Client: The residue that stands out at my site is an aspartate on a helix of the target, an ACT domain-containing protein from Bacteria. A second acid lies close by, and greasy and loop residues surround the pair. The binder is an antibody Fv. Here are the sequences.
Target: MALFTMQVSLPDRPGSLGMLASAIGSAGADIRGLEVLKSEGGTGYDQITVAVPGTDPSDLVEILNSIGGVEVLSIEPVAN
Starting binder, heavy then light chain: VH: EVQLQQSGAELVKPGASVKLSCTASGFTDTFLYSHWVKQRPEQGLEWIGRIILNLGSTKYDPKFQGKATITADTSSNSAYLQLSSLTSEDTAVYYCSRSETAIKVEYWGQGTLVTVSA VL: DIQMTQSPSSLSASLGGKVTITCKASQDIDELLAWYQHKPGKGPRLLIHYADRLQPGIPSRFSGSGSGRDYSFSISNLEPEDIATYYCLQIDDLYTFGGGTKLEIK

Folding the sequences together gives this model.
Amino acid sequence: MALFTMQVSLPDRPGSLGMLASAIGSAGADIRGLEVLKSEGGTGYDQITVAVPGTDPSDLVEILNSIGGVEVLSIEPVAN
Amino acid sequence: EVQLQQSGAELVKPGASVKLSCTASGFTDTFLYSHWVKQRPEQGLEWIGRIILNLGSTKYDPKFQGKATITADTSSNSAYLQLSSLTSEDTAVYYCSRSETAIKVEYWGQGTLVTVSA
Amino acid sequence: DIQMTQSPSSLSASLGGKVTITCKASQDIDELLAWYQHKPGKGPRLLIHYADRLQPGIPSRFSGSGSGRDYSFSISNLEPEDIATYYCLQIDDLYTFGGGTKLEIK
């Protein structure tokens, strides 16, 4: 697995984070950390550290972006 | 109960193409991945590739690049494997599978025999 | 690009006995390994996922263990229905089956 830090926007309402976490798990990724950054205009913003199978997070990004109201704003490898 | 039904056996000539199908029945709304696997006579299982069903995104084992094309039709709950430029090396049983996650490939079809014979 | 080396390629064992099958990956796969049973005329059957997690409905006489590159699968109290070929599958980088182990019971 390889570590990535991503910033994600999602609807700011009950259950949205749980749905996001389930989708991350479906892509085979393991959540290693989560930080709620802010909420603005009905949209929440989180920073999530994930371990992704192999070295290519493209499946994860595609799956998350397919979810209504969810957008992967950035994803960067964690050094080391 | 989830069931995967694969299309019937194929007898084809070298140089032709064939398209195999795999249709899910039962509860299918949670499946994200469909895989295809090859088994030559008296040989082991080989992973060919997979498709993310609702996205159409595919990945293949390098050995099958240019040989195999995986597609899906979510309206019919079907996935397909097309094999091109058939040779005797393509004579095998082909299995399809479905999974809800990348890491748990749980549901499998019965296999489709393809025989390539001159 | 991960290679899987499964050993042995075949086994013969007695009813009620125990067998152990191993798989070695060419790199650390973080326990992203599954074990399958395959019988002629049927699709593969998932027994164990994530190296040691038994699937619902699979008897506890099946077990898996390992970490890093080295993984083991065991069947205890062998029964006639255990005659099959067994495969490991790595899922860390794409998907790669081991070469398989044909189990016979004498």

Consultant: That aspartate is Asp59, and its acidic neighbor is Glu62. In the starting model, H:Arg50 and H:Lys59 both form salt bridges with Asp59. Every structure and every binding effect we discuss is computed by a model; none is measured. H: and L: mark the binder's chains, a residue without a prefix is the target's, and numbers simply run along each chain.

Client: Take H:I103Y + L:D92E. H:Ile103, in CDR-H3, packs on Gly28. L:Asp92, in CDR-L3, hydrogen-bonds to the backbones of Met1 and Gly54, and also pairs with Gly54 backbone to backbone. Statement: this design would impair recognition of the target. True?

Consultant: True, recognition is predicted to be impaired, so the reference stays as it is. H:Tyr103 still packs on Gly28. L:Glu92 keeps its bonds to Gly54 and leans on Pro53, but loses Met1. The longer acid may suit this loop less well, though the two swaps can't be separated.

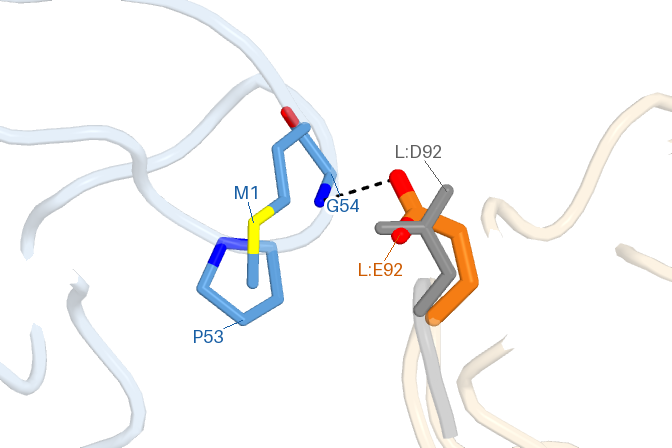
L:D92E beside Met1, Pro53 and Gly54, with the old side chain gray, the new one orange and the target blue. Only one of the repeated predictions is pictured each time, with dashes for its possible hydrogen bonds; the text follows the consensus of the predictions, so the two can differ.

Client: Now L:D92Y alone, with the same aspartate contacts at stake. Tell me plainly whether it helps or harms the binder's binding.

Consultant: Neither, really, by the prediction, and the reference keeps L:Asp92. The tyrosine gives up the side-chain hydrogen bonds but holds the backbone pairing with Gly54 and packs on that glycine. Elsewhere H:Lys59 gains a hydrogen bond to Ser58, while L:Asp93 no longer packs on Gly54. Aromatic packing probably makes up for the lost polar contacts.

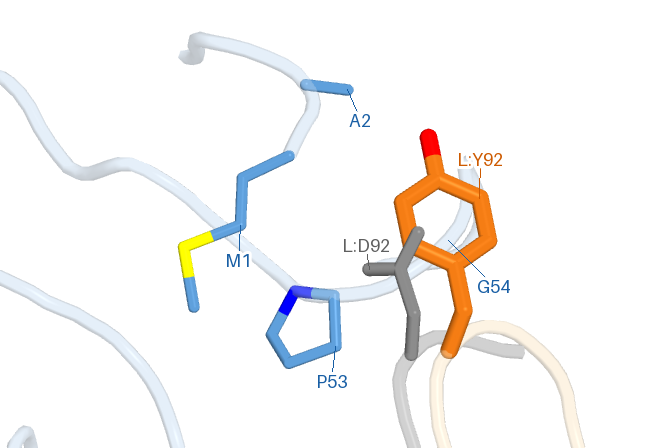
L:D92Y beside Met1, Ala2, Pro53 and Gly54.

Client: Next is L:D30E. L:Asp30, in CDR-L1, packs on Met1 and hydrogen-bonds to its backbone. Should I expect this swap to leave binding to the target intact, or change it?

Consultant: Change it, for the worse, the model predicts. The reference keeps L:Asp30. The model can't settle on a position for L:Glu30, so the old contacts with Met1 can't be counted on. The charge is the same, so the extra length is the likelier problem.

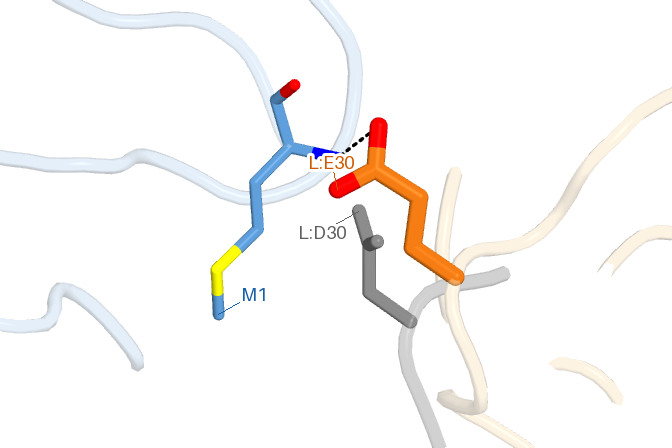
L:D30E beside Met1.

Client: Consider H:Y33W + H:L55I. H:Tyr33, in CDR-H1, only grazes Ser26, Ala27, Asp59 and Ile63. H:Leu55, in CDR-H2, packs on Glu62 and Ile63. Statement: this design would impair recognition of the target. True?

Consultant: Not true; recognition is predicted to improve, and both swaps enter the reference. H:Trp33 packs on Asp59 and Ile63, and its side chain hydrogen-bonds to the backbone of Ser26. H:Ile55 packs just where the leucine did. The backbone of H:Glu100 also gains a hydrogen bond to Ser26, while L:Asp93 loses its packing on Gly54. Tryptophan's larger aromatic surface may account for much of this, but the pair was only modelled together.

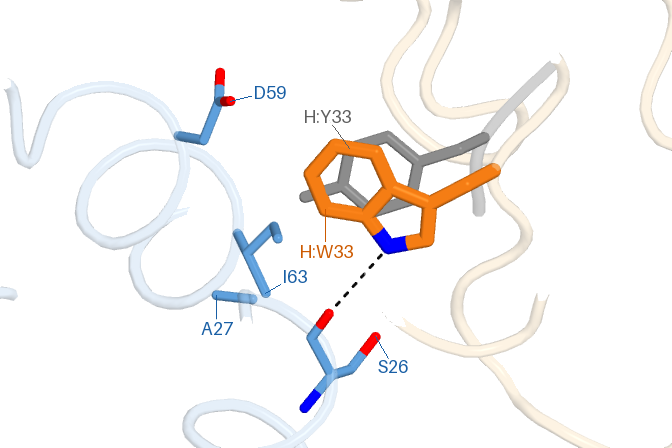
H:Y33W beside Ser26, Ala27, Asp59 and Ile63.

Client: From that new reference, H:W33S + L:L32I. You've just described the tryptophan's contacts; L:Leu32, in CDR-L1, packs on Met1 and Pro53. Tell me plainly whether this design helps or harms the binder's binding.

Consultant: Harms, and by a large margin in the prediction. The reference keeps H:Trp33 and L:Leu32. Neither new side chain has a position the model trusts. Serine is far too small to replace the tryptophan's packing, which may explain part of the drop; the share due to L:L32I is unknown.

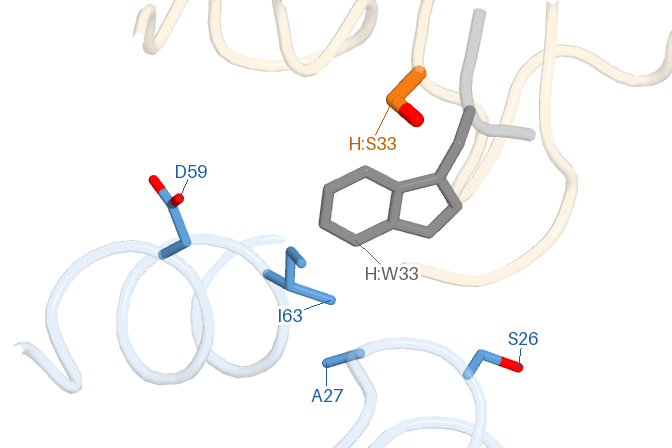
H:W33S beside Ser26, Ala27, Asp59 and Ile63.

Client: Let me bring back L:D92Y, now on the updated reference. Here L:Asp92 hydrogen-bonds to the backbone of Gly54 and pairs with it backbone to backbone, without touching Met1. Should I expect the swap to leave binding to the target intact, or change it?

Consultant: Change it, for the better, as predicted, and L:Tyr92 joins the reference. It packs on Gly54 and keeps the backbone pairing, while H:Ile103 now also reaches Pro53. The same swap was neutral on the earlier reference, so its value seems to depend on its surroundings. This time the aspartate had no bond to Met1 to lose, which may be part of the difference.

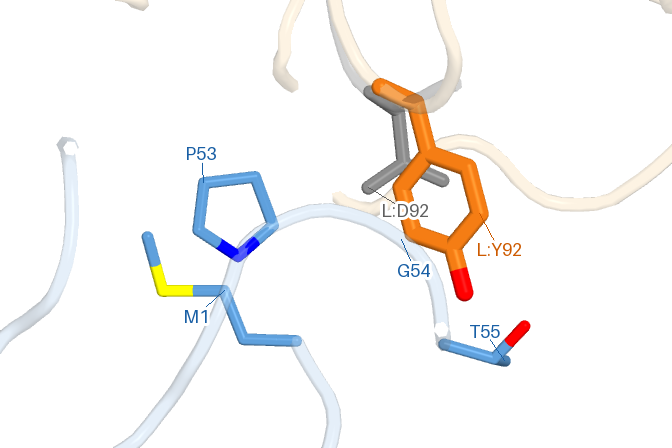
L:D92Y on the updated reference, beside Met1, Pro53, Gly54 and Thr55.

Client: H:F31V, then. H:Phe31 sits in CDR-H1 without any lasting contact with the target. Statement: this swap would impair recognition. True?

Consultant: Not true; predicted recognition stays steady, and the reference keeps H:Phe31. H:Val31 does pack on Ser26 and Ile63, yet that brings no visible gain. These may simply be weak contacts.

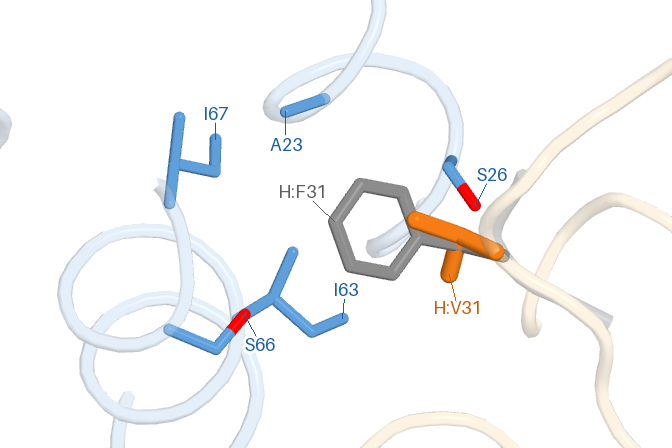
H:F31V beside Ala23, Ser26, Ile63, Ser66 and Ile67.

Client: Now H:S57K + L:D30S. H:Ser57, in CDR-H2, hydrogen-bonds to Glu62, and L:Asp30 hydrogen-bonds to the backbone of Met1. Tell me plainly whether this design helps or harms the binder's binding.

Consultant: Helps, according to the prediction, and both swaps are carried forward. H:Lys57 forms salt bridges with Asp59 and Glu62, packs on both, and hydrogen-bonds to Ser58. L:Ser30 keeps the bond to Met1's backbone. A positive charge beside two acids is a natural fit, although the contribution of L:D30S isn't isolated.

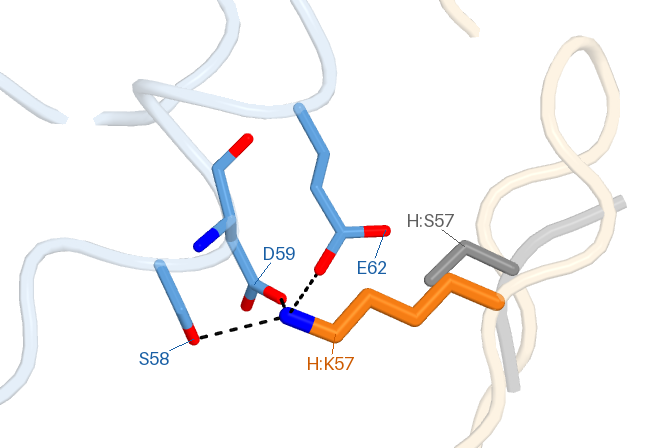
H:S57K beside Ser58, Asp59 and Glu62.

Client: What about H:E100D + H:A102G in CDR-H3? Both residues hydrogen-bond to Ser26: H:Glu100 through its own backbone, H:Ala102 backbone to backbone. Should I expect the design to leave binding to the target intact, or change it?

Consultant: Change it, for the worse, and the predicted drop is large. The reference keeps both residues. H:Gly102 retains its bond to Ser26, but H:Asp100 only brushes that serine. Glycine also makes a loop more flexible, which may add to the loss; the two effects can't be told apart.

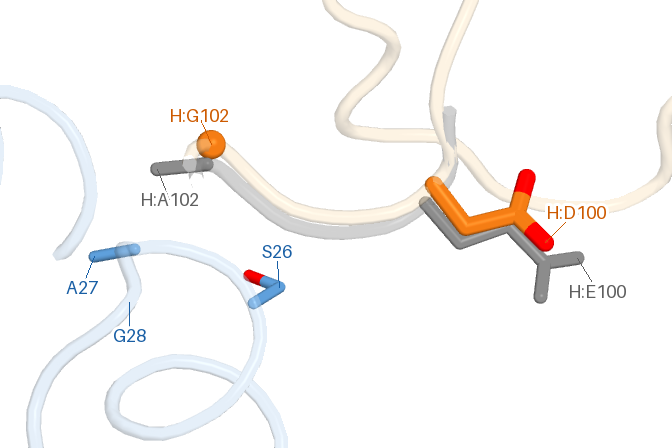
H:E100D and H:A102G beside Ser26, Ala27 and Gly28.

Client: Then H:I55F + L:Y50K. H:Ile55 packs on Glu62, while L:Tyr50, in CDR-L2, comes only marginally near Met1. Statement: this design would impair recognition of the target. True?

Consultant: True, recognition is predicted to be badly impaired, so neither swap is kept. The contacts don't explain it: H:Phe55 packs on Glu62 and even adds Ile63, and L:Lys50 gives up only a marginal touch. I can't say which swap does the damage.

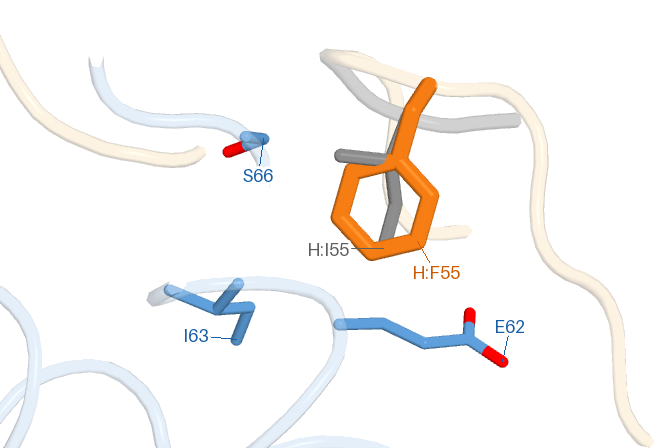
H:I55F beside Glu62, Ile63 and Ser66.

Client: Turn to the charged patch with H:R50K + H:K57Y. H:Arg50 has its salt bridge with Asp59; H:Lys57 bridges Asp59 and Glu62, packs on both and hydrogen-bonds to Ser58. Tell me plainly whether this design helps or harms the binder's binding.

Consultant: Harms, with a large predicted loss, and the reference keeps both residues. H:Lys50 preserves the salt bridge to Asp59. H:Tyr57 hydrogen-bonds to Asp59 and Glu62 and packs on them and Ile63, but carries no positive charge. H:Phe31 picks up Ser26, while H:Ile52 loses its packing on Asp59 and H:Ile55 its packing on Glu62. The missing charge at 57 is a plausible factor, not an isolated one.

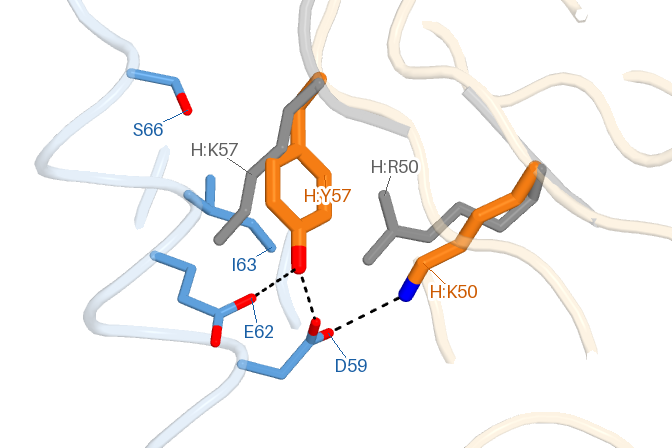
H:R50K and H:K57Y beside Asp59, Glu62, Ile63 and Ser66, with the old binder laid onto the new pose.

Client: Back in CDR-H3, H:T101N + H:A102W. H:Thr101 packs on Ser26, and H:Ala102 has its backbone pairing there. Should I expect the design to leave binding to the target intact, or change it?

Consultant: Change it, for the worse, and again the predicted drop is large. The reference is untouched. The model places neither new residue with confidence, so the hold on Ser26 is in doubt. Tryptophan may be too bulky where alanine sat, but H:T101N could share the blame.

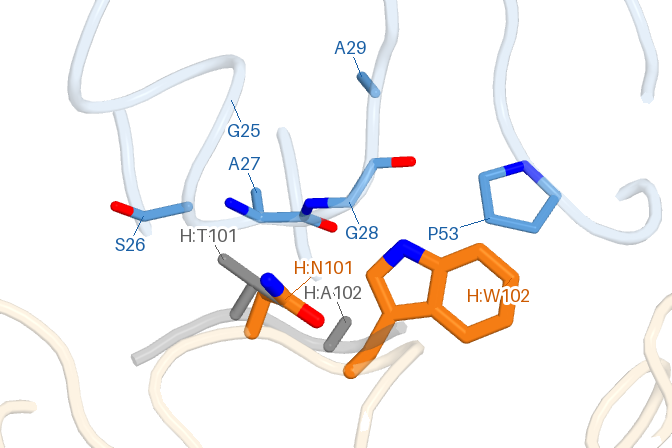
H:T101N and H:A102W beside Gly25, Ser26, Ala27, Gly28, Ala29 and Pro53.

Client: Next door, H:I103L on its own. H:Ile103 packs on Gly28 and Pro53. Statement: this swap would impair recognition of the target. True?

Consultant: Not true; predicted recognition stays steady, and isoleucine remains in the reference. H:Leu103 packs on Gly28 but not Pro53. L:Tyr92 gains Met1, while H:Phe31 loses its packing on Ala23, Ile63 and Ile67. Leucine and isoleucine are similar in size and greasiness, which fits the small effect.

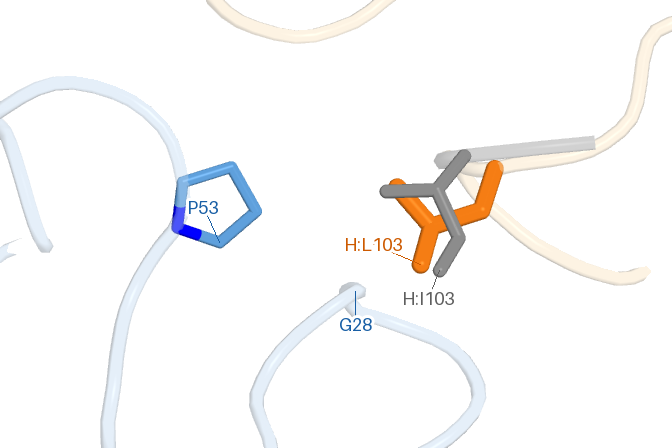
H:I103L beside Gly28 and Pro53.

Client: H:F31V deserves a second look, since H:Phe31 in the current reference packs on Ala23, Ile63 and Ile67. Tell me plainly whether it helps or harms the binder's binding.

Consultant: Neither, really, in the prediction, and H:Phe31 stays. H:Val31 packs only on Ile63. Losing the other two contacts costs little, so the site seems to need no large side chain here.

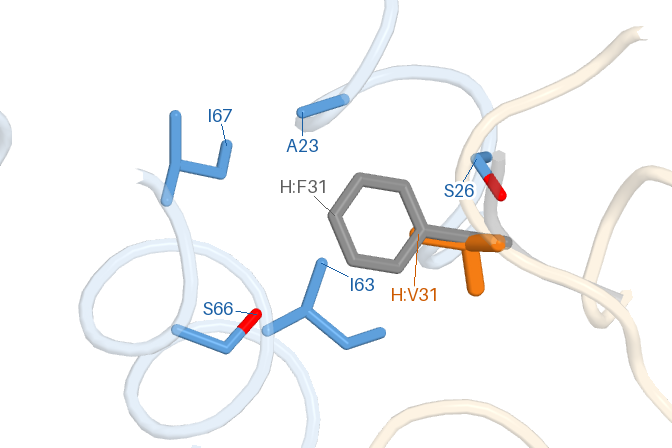
H:F31V on the later reference, beside Ala23, Ser26, Ile63, Ser66 and Ile67.

Client: And H:F31Y + H:K57N? The phenylalanine has those same three contacts, and the lysine its bridges to Asp59 and Glu62, its packing on both and its bond to Ser58. Should I expect the design to leave binding to the target intact, or change it?

Consultant: Change it, for the worse, with a large predicted loss; neither swap is kept. H:Asn57 retains only a hydrogen bond to Glu62, and H:Tyr31 finds no stable partner. H:Trp33 loses its bond to Ser26 and its packing on Asp59, and H:Glu100 its backbone bond to Ser26. L:Tyr92 gains Met1. Losing the positive charge at 57 probably matters, but H:F31Y clouds the reading.

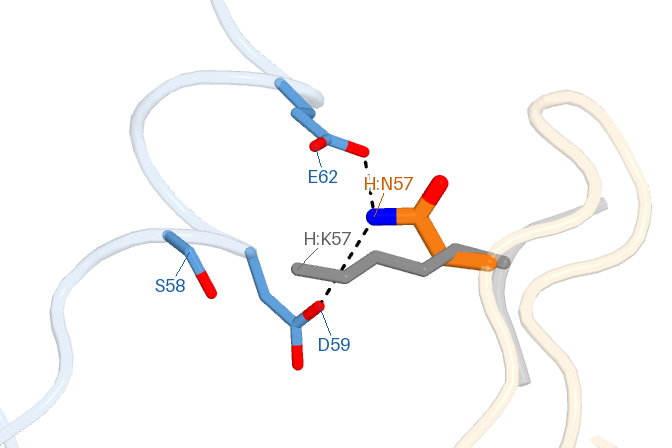
H:K57N beside Ser58, Asp59 and Glu62.

Client: One from the light chain: L:I91L. L:Ile91, in CDR-L3, makes no lasting contact with the target. Statement: this swap would impair recognition. True?

Consultant: Not true; recognition is predicted to improve, and L:Leu91 enters the reference. It doesn't touch the target either. L:Tyr92 gains packing on Met1, while H:Phe31 loses Ala23, Ile63 and Ile67. H:I103L brought those same shifts without a gain, so the contacts don't explain this result.

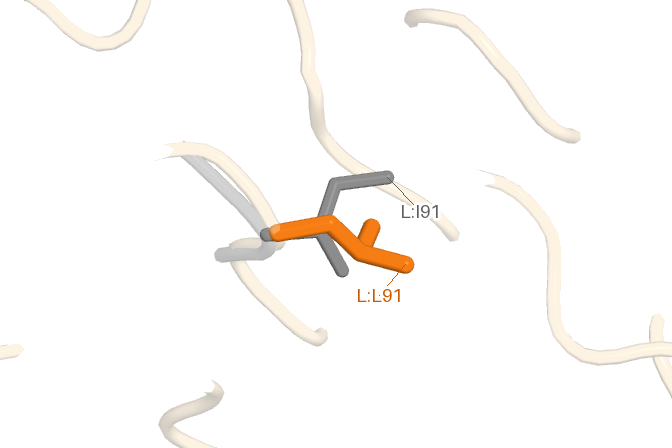
L:I91L, with no target residue close enough to be drawn.

Client: So which design comes out on top?

Consultant: This one, with H:Y33W, H:L55I, H:S57K, L:D30S, L:I91L and L:D92Y together. It is predicted to bind far better than the start.
Final binder, heavy then light chain: VH: EVQLQQSGAELVKPGASVKLSCTASGFTDTFLWSHWVKQRPEQGLEWIGRIILNIGKTKYDPKFQGKATITADTSSNSAYLQLSSLTSEDTAVYYCSRSETAIKVEYWGQGTLVTVSA VL: DIQMTQSPSSLSASLGGKVTITCKASQDISELLAWYQHKPGKGPRLLIHYADRLQPGIPSRFSGSGSGRDYSFSISNLEPEDIATYYCLQLYDLYTFGGGTKLEIK

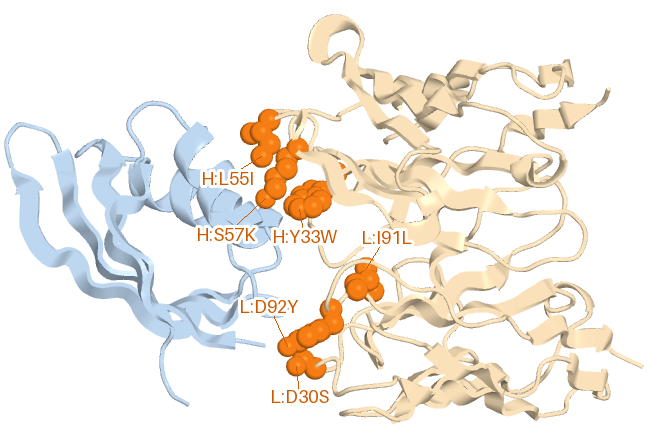
The whole final complex, target pale blue and binder pale orange, with the side chains that differ from the start as orange spheres.

Client: What does this target want from a binder?

Consultant: The predictions favor positive charge facing Asp59 and Glu62: arginine at H:50 and lysine at H:57 and H:59. Both designs that remove H:Lys57 fall far back, though each carries a second swap, and H:Lys59 was never varied.

Around Ser26, they favor a large aromatic at H:33, with tryptophan the best seen and serine a poor stand-in. They also favor leaving H:Glu100, H:Thr101 and the small H:Ala102 alone, since both paired designs there lose heavily.

For the greasy contacts, H:55 accepts leucine or isoleucine; phenylalanine appears only in a failing pair. H:103 takes isoleucine or leucine equally well, and H:31 tolerates valine.

On the light chain, facing Met1 and Gly54, they favor a short polar residue at L:30, not glutamate, and tyrosine at L:92, whose benefit depends on the rest of the design. Keep leucine at L:32, tested only alongside the loss of H:Trp33, and at L:91, where its benefit remains unexplained.